# Swap by swap: a nanobody against a YCII-related protein

The target was a YCII-related domain-containing protein from Alphaproteobacteria.

Target sequence: MIQLIYLQPGERMPHLSDDEPWLTVEASADGRFLGSGYGFKPSGEGVLYVSLPESDVSIEAALAAATEWAGEQGVPHIWVRTSPD

Starting nanobody, numbered sequentially rather than by an antibody scheme: QVQLVESGGGLVQPGGSLRLSCAASGFTFSDYDMNWVRQPPGKGLEWVSDISADDGITTYADSVEGRFTIIRDNDKKMVYLQMTSLKTEDTAVYYCARGPGKDSRSSPYAELAYEGQGTQVTVSS

The two are predicted to dock like this:
């Protein structure tokens, strides 16, 4: 089960450049919900997750897309920020 | 063997211009869509632009459309990002990333091969 971890206002996310894969969904000041992530193929090749505009329109769309990728990559957590800041 | 090496970043004033370069090796460059993504300080990744392998069609995030131009040169295996009218909000590490190859399924997100270290762009007065 992929766990959603909600960030409190002012709380900082873990390091995005560490060796560990991870995935975030963040509210943007312009009303979008942006997903981003970093992981590895079994070969060791680095891969990026980046949300596209069709999934940025709502928190539900953003989390659905992020959850699909997390399941495929074996990422256990999605860090979620529901308000800008 | 896949390598993507970004360069051309630097410190520039608001309203300024920069051209980023990405040298690609280790794969059949003309078979893949190519992308720029960026990571602003303390934030996640943001998709910036894509250029299609098949027809050269370019797409841009709303925040950069009209100011940034993605360009590819298949003979030199290079991707460029021409940036103009730069704003402080454009400050980020910029990454070149290989998109999916042929026959990739459509999805509401991009999964991009990432092999570079990025290049820092700082827009400050």
């Amino acid at each position: 089960m992929i766990q959603l971890i909600y960030l409190q206002p002012g709380e900082r996310m873990p390091h995005l450049s560490d060796d560990e894969p991870w995935l975030t969904v963040e509210a943007s000041a312009d009303g979008r919900f942006l997903g981003s992530g970093y992981g590895f193929k079994p070969s060791g090749e680095g891969v990026l997750y980046v949300s596209l505009p069709e999934s940025d329109v709502s928190i539900e769309a953003a989390l659905a897309a992020a959850t699909e990728w997390a399941g495929e990559q074996g990422v256990p957590h999605i860090w979620v920020r529901t308000s800008p800041d | 063997q896949v390598q993507l090496v970004e360069s051309g970043g630097g410190l520039v004033q608001p309203g300024g211009s920069l051209r980023l370069s990405c040298a690609a090796s280790g794969f059949t460059f003309s078979d893949y869509d190519m992308n720029w993504v960026r990571q602003p300080p303390g934030k996640g990744l943001e998709w910036v632009s894509d250029i299609s392998a098949d027809d050269g069609i370019t797409t841009y995030a709303d925040s950069v459309e009209g100011r940034f131009t993605i360009i590819r040169d298949n003979d030199k295996k290079m991707v460029y990002l021409q940036m103009t009218s730069l704003k402080t909000e454009d400050t980020a590490v910029y990454y070149c990333a290989r998109g999916p190859g042929k026959d990739s399924r459509s999805s509401p997100y991009a999964e991009l091969a990432y092999e570079g270290q990025g290049t820092q762009v700082t827009v400050s007065s």

Every structure and every effect on binding described here came from computation, not from an experiment.

## Trial 1: R105E+S107G

The binder's R105 formed salt bridges with target E68 and E72, while its S107 only grazed target L52 and E54. When it came to R105E+S107G, predicted binding got better, and both swaps were kept.

E105 had no lasting contact, and G107 grazed the same residues as before. The contacts did not explain the gain, and neither swap could be credited alone.

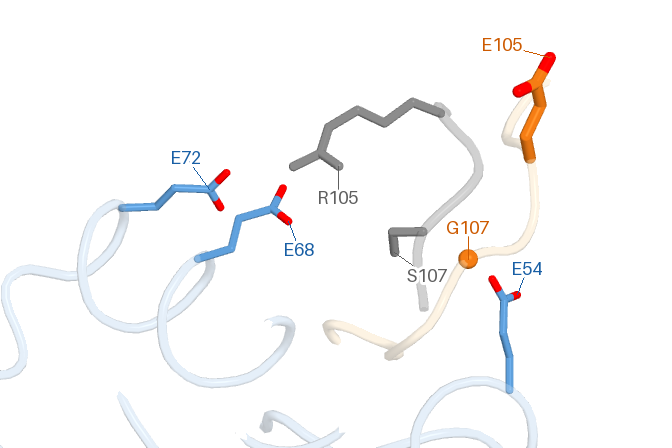
R105E+S107G near target E54, E68 and E72, with old side chains in gray, new ones in orange and target residues in blue. Each close-up shows one of several predicted models, with close polar atoms joined by dashes; the text follows the consensus of the predictions, so the two can differ.

## Trial 2: P108G

The binder's P108 rested against target A65 and made backbone hydrogen bonds to L52 and S55. I'd call P108G neutral for predicted binding, and proline stayed.

Glycine held the hydrogen bonds but gave up A65, suggesting that this packing was dispensable.

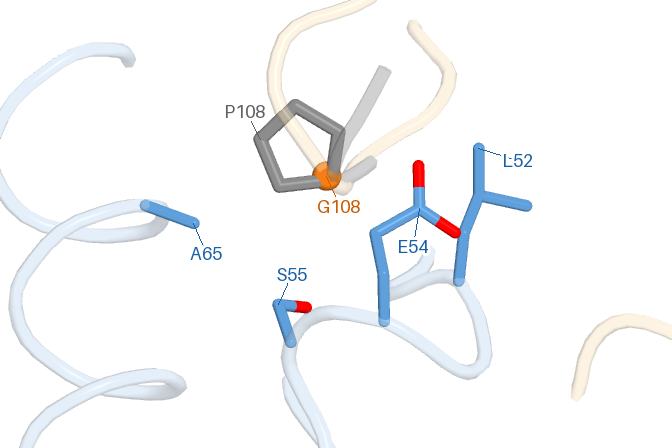
P108G with target L52, E54, S55 and A65.

## Trial 3: P100S

The binder's P100 had no consistent contact with the target. The P100S complex was predicted to hold together more tightly than that of the best design so far, so the swap was carried forward.

Serine made no regular contact either. Any benefit was presumably indirect, perhaps a change in the loop's shape once proline's ring was gone.

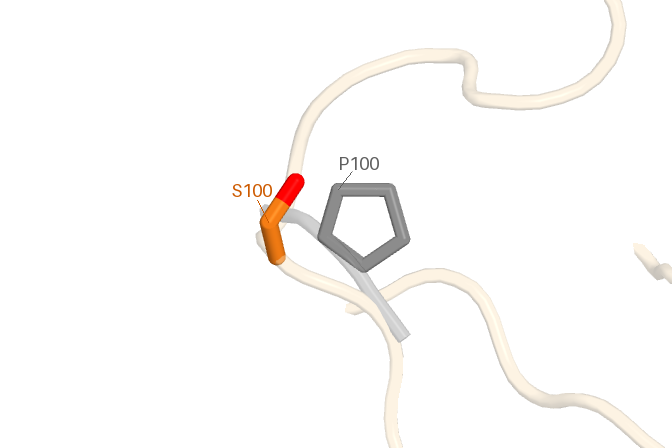
P100S, with no target residue close enough to draw.

## Trial 4: P108W

Tryptophan replaced the binder's P108, which lay against target A65. The P108W variant bound worse in the prediction and was dropped.

The backbone bonds to target L52 and S55 survived, but the side chain now leaned on E54 and S55 instead of A65. Such a large ring may have fitted awkwardly there.

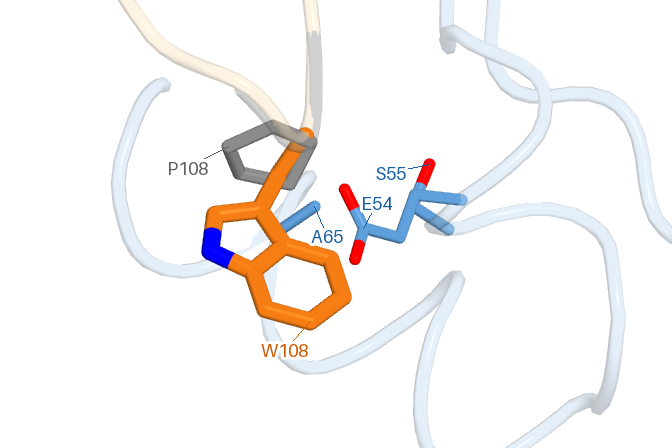
P108W beside target E54, S55 and A65.

## Trial 5: L112Y

The binder's L112 was hydrogen-bonded, backbone to backbone, with L48 in a target strand. With L112Y, predicted binding got far worse, and leucine stayed.

The variant could not be placed reliably on the target, leaving its contacts unknown. Possibly the bigger side chain disturbed the backbone pairing.

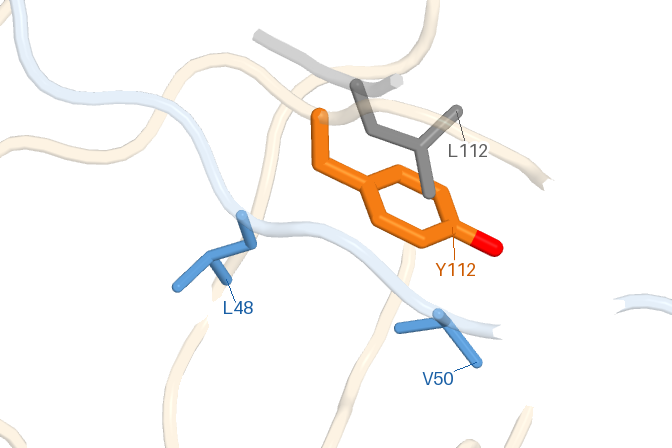
L112Y with target L48 and V50.

## Trial 6: P108G

The binder's P108, still touching target A65 and bonded to L52 and S55, was swapped for glycine, this time alongside S100. I'd call P108G a predicted winner here, and it was kept.

Again the hydrogen bonds remained and the A65 contact went. Since only P100S separated this from trial 2, glycine's flexibility may have paid off only once the other proline was gone.

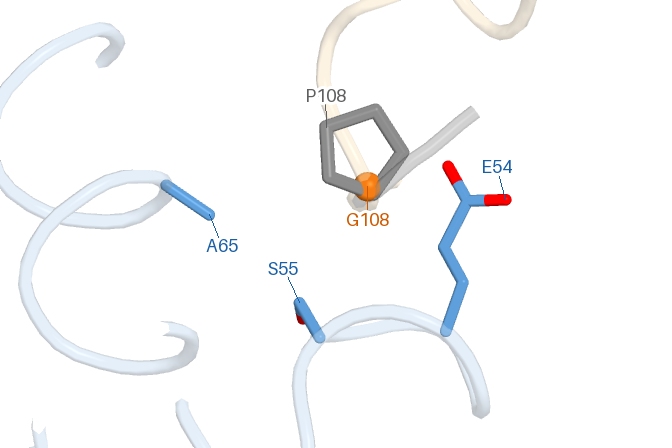
P108G near target E54, S55 and A65.

## Trial 7: A113R

The binder's A113 just brushed target G46. The modelled A113R complex was less tight than that of the best design so far, and the swap was discarded.

Arginine lay against target E45 and formed a salt bridge with it. That pairing perhaps failed to repay the cost of immobilizing a long side chain and stripping away its water.

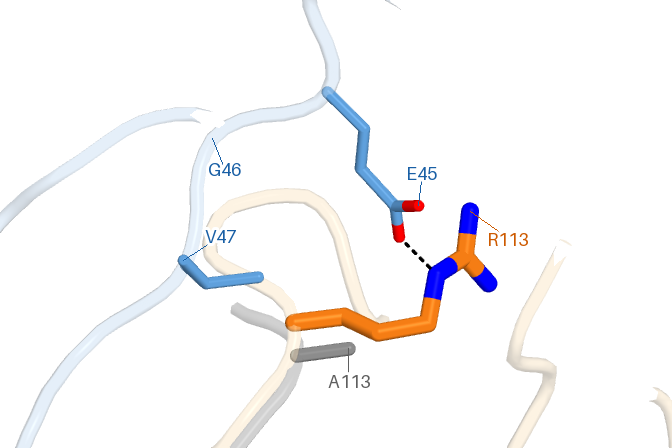
A113R with target E45, G46 and V47.

## Trial 8: E111K

The binder's E111 formed a salt bridge with target K41, touched V47, and hydrogen-bonded to W69 and Q73. The E111K variant was predicted to bind far worse and was dropped.

Lysine settled against target W69 and paired with E72. Reversing the charge removed the original polar network, and the new salt bridge was apparently a poor substitute.

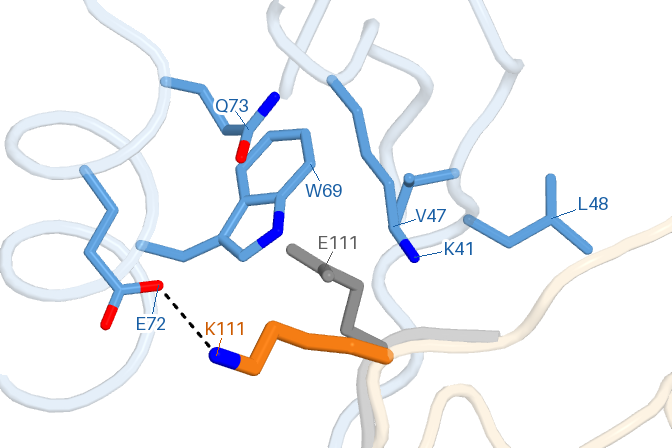
E111K among target K41, V47, W69, E72 and Q73.

## Trial 9: Y109N+E111D

The binder's Y109 nestled against target Y49, A65, E68 and W69 and hydrogen-bonded to E72, while its E111 engaged target K41, V47, W69 and Q73. When it came to Y109N+E111D, computed binding got far worse, and neither swap was kept.

No trustworthy bound arrangement emerged. Losing the aromatic ring, shortening the acid, or both could have been responsible.

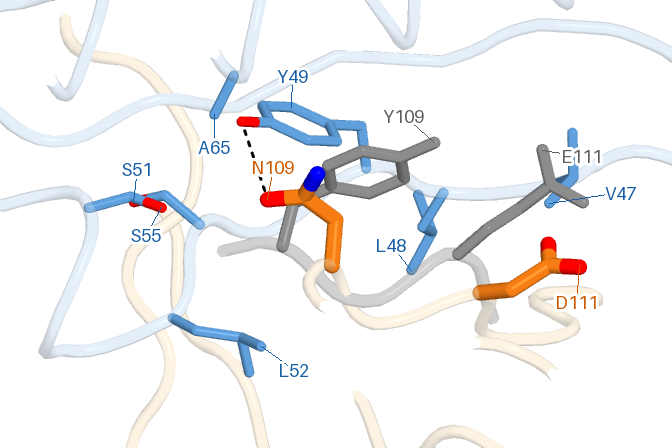
Y109N+E111D near target V47, Y49, L52 and A65.

## Trial 10: E111W

Tryptophan replaced the binder's E111, the partner of target K41, V47, W69 and Q73. I'd call E111W a heavy loser for predicted binding, so glutamate stayed.

The ring touched target V47, W69, E72 and Q73, but the salt bridge and hydrogen bonds were gone. Packing alone seemed unable to replace them.

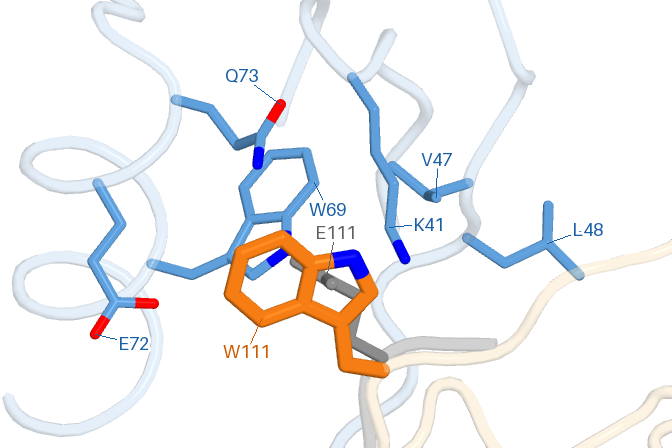
E111W among target K41, V47, W69, E72 and Q73.

## Trial 11: A113E

The binder's A113, in only faint contact with target G46, became glutamate. The A113E complex was computed to be tighter than that of the best design so far, and the swap was carried forward.

E113 lay along target K41 and made a salt bridge with it, while the binder's S106 gained a hydrogen bond to target E68. Given arginine's result, pairing with target K41 seemed more useful than pairing with E45.

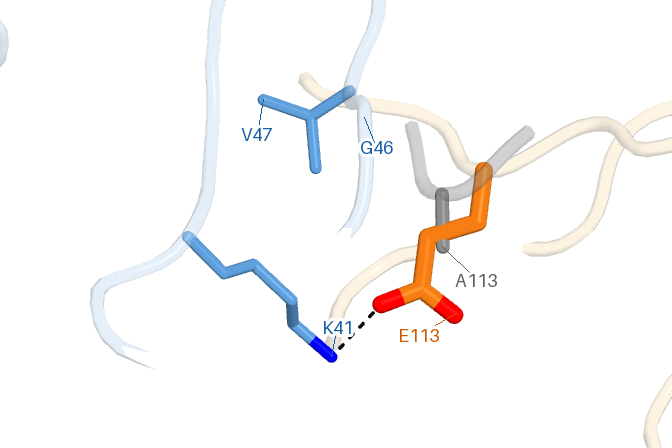
A113E with target K41, G46 and V47.

## Trial 12: A110V

The binder's A110 paired its backbone with target V50 and touched L52. The A110V variant was predicted to bind about equally well, and alanine stayed.

Valine preserved those contacts, but the binder's W47 and L112 lost their packing against target V50. A little extra bulk appeared tolerable without adding anything.

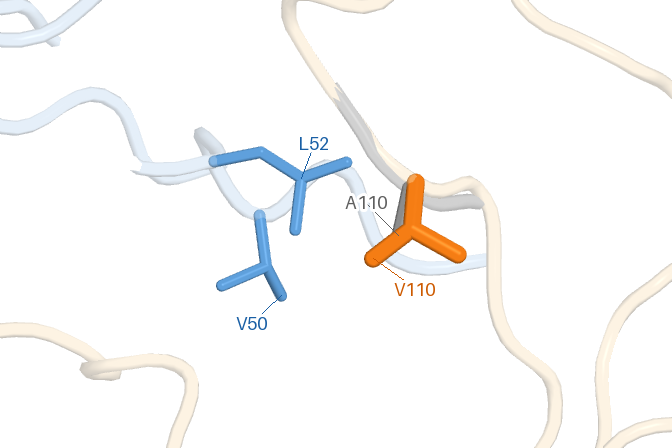
A110V beside target V50 and L52.

## Trial 13: G108Y+A110I

The binder's G108 made backbone bonds to target L52 and S55, and its A110 bonded to target V50 and touched L52. With G108Y+A110I, predicted binding got far worse, and both swaps were discarded.

The backbone bonds held. Y108 added packing against target E54, S55 and A65, and I110 against target V50, which the binder's L112 stopped touching. Crowding was a plausible cause, though neither swap could be blamed alone.

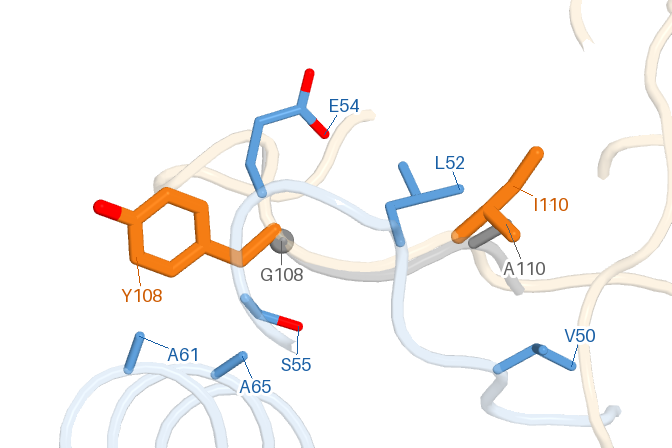
G108Y+A110I with target V50, L52, E54, S55 and A65.

## Trial 14: E111D+E113F

By now the binder's E111 touched target V47 and hydrogen-bonded to W69, while its E113 held the salt bridge to target K41. I'd call E111D+E113F a predicted loser, and both glutamates stayed.

D111 took over the bridge and touched target W69 without a hydrogen bond, while F113 leaned on target E45. Elsewhere, the binder's E46 lost target L34, and its S106 lost a hydrogen bond to target E68. These losses may have mattered, but the swaps' effects could not be separated.

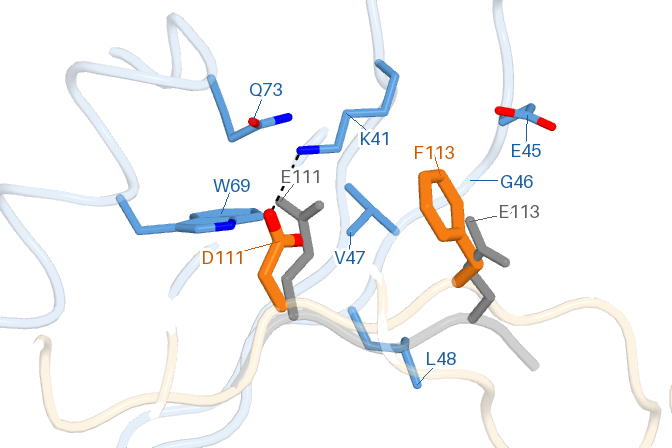
E111D+E113F near target K41, E45, V47 and W69.

## Trial 15: S106G

The binder's S106 hydrogen-bonded to target E68 through both backbone and side chain. The modelled S106G complex was about as tight as that of the best design so far, and serine stayed.

Glycine hardly reached target E68, and the binder's E113 lost its packing against target K41. The serine's bonds therefore seemed to contribute little, perhaps because water could replace them.

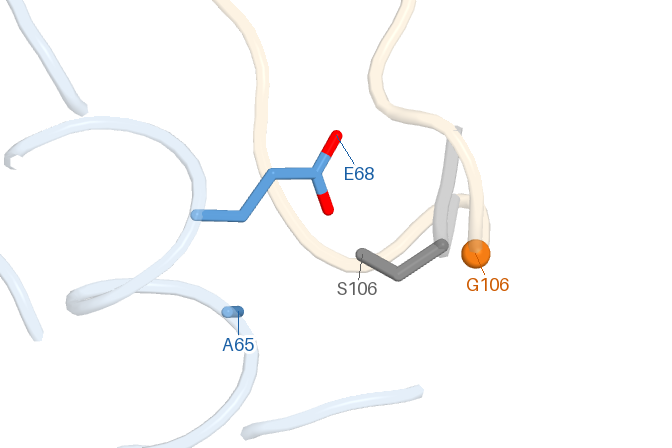
S106G with target A65 and E68.

## Trial 16: G108P

The binder's G108, bonded through its backbone to target L52 and S55, went back to proline. The G108P variant was expected to bind worse, so glycine stayed.

Proline kept those bonds and regained target A65, but the binder's E105 and S106 lost hydrogen bonds to target E68. Its rigidity may have pulled the neighboring loop out of position.

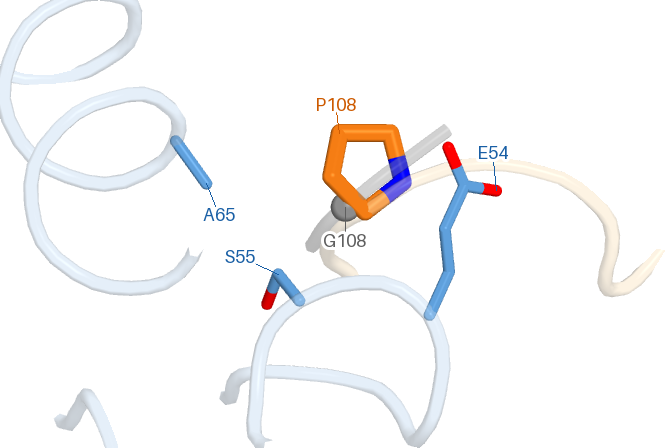
G108P beside target E54, S55 and A65.

## Trial 17: G108L

Leucine replaced the binder's G108, whose backbone met target L52 and S55. When it came to G108L, predicted binding got worse, and the swap was dropped.

Leucine retained the hydrogen bonds and added packing against target E54, S55 and A65. As with tryptophan, accommodating a side chain here seemed to cost more than it returned.

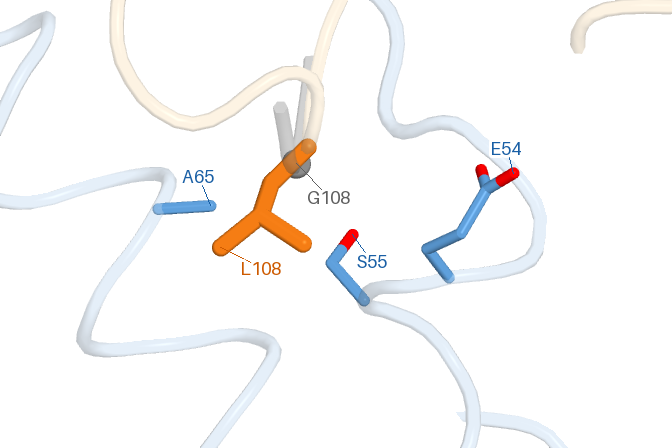
G108L near target E54, S55 and A65.

## Trial 18: Y109M

The binder's Y109 sat against target Y49, A65, E68 and W69 and hydrogen-bonded to E72. I'd call Y109M a predicted loser by a wide margin, and tyrosine stayed.

Methionine reached only target Y49 and W69, and the binder's K102 lost a salt bridge to target E72. A flexible chain with no hydroxyl probably could not span the target's strand and helix as tyrosine had.

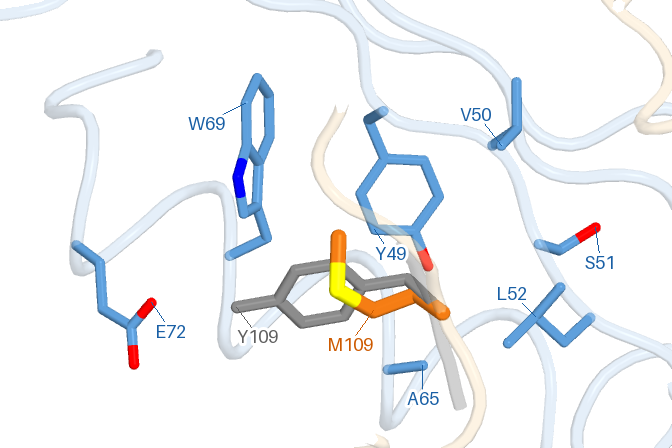
Y109M among target Y49, A65, W69 and E72.

## The final design: P100S+R105E+S107G+P108G+A113E

The overall best design came from trial 11. It had a confidently modelled interface and was predicted to bind far better than the start.

Final sequence: QVQLVESGGGLVQPGGSLRLSCAASGFTFSDYDMNWVRQPPGKGLEWVSDISADDGITTYADSVEGRFTIIRDNDKKMVYLQMTSLKTEDTAVYYCARGSGKDSESGGYAELEYEGQGTQVTVSS

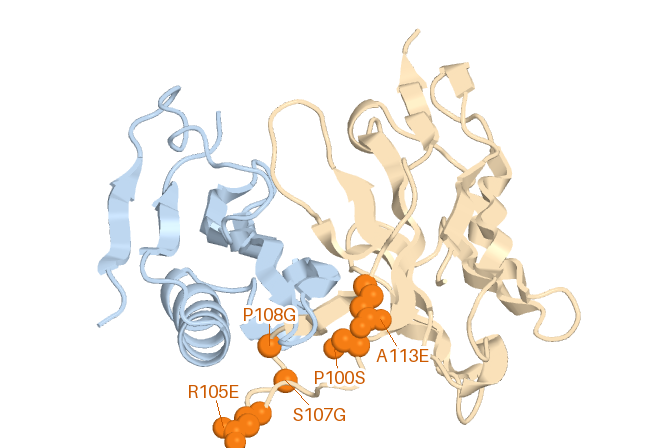
The whole final complex, with the target in pale blue, the binder in pale orange and the side chains that differ from the start as orange spheres.

## What this target wants from a binder

The predictions favored a binder whose backbone at 108, 110 and 112 paired with target L52, V50 and L48. The binder's V37, L45 and W47 added hydrophobic packing around target V50, and its E46 paired with target R32, though these positions were never varied.

Among binder side chains, the predictions favored tyrosine at 109 against target Y49 and the neighboring helix, glutamate at 111 for target W69, leucine at 112, and glutamate at 113 for target K41. Glycine at 108 did best once serine had replaced proline at 100. Position 110 accepted alanine or valine, and 106 serine or glycine.

They argued against bulk at 108, giving up the ring at 109, lysine or tryptophan at 111, tyrosine at 112 and arginine at 113. On this surface, an extra contact or salt bridge was no guarantee of tighter predicted binding.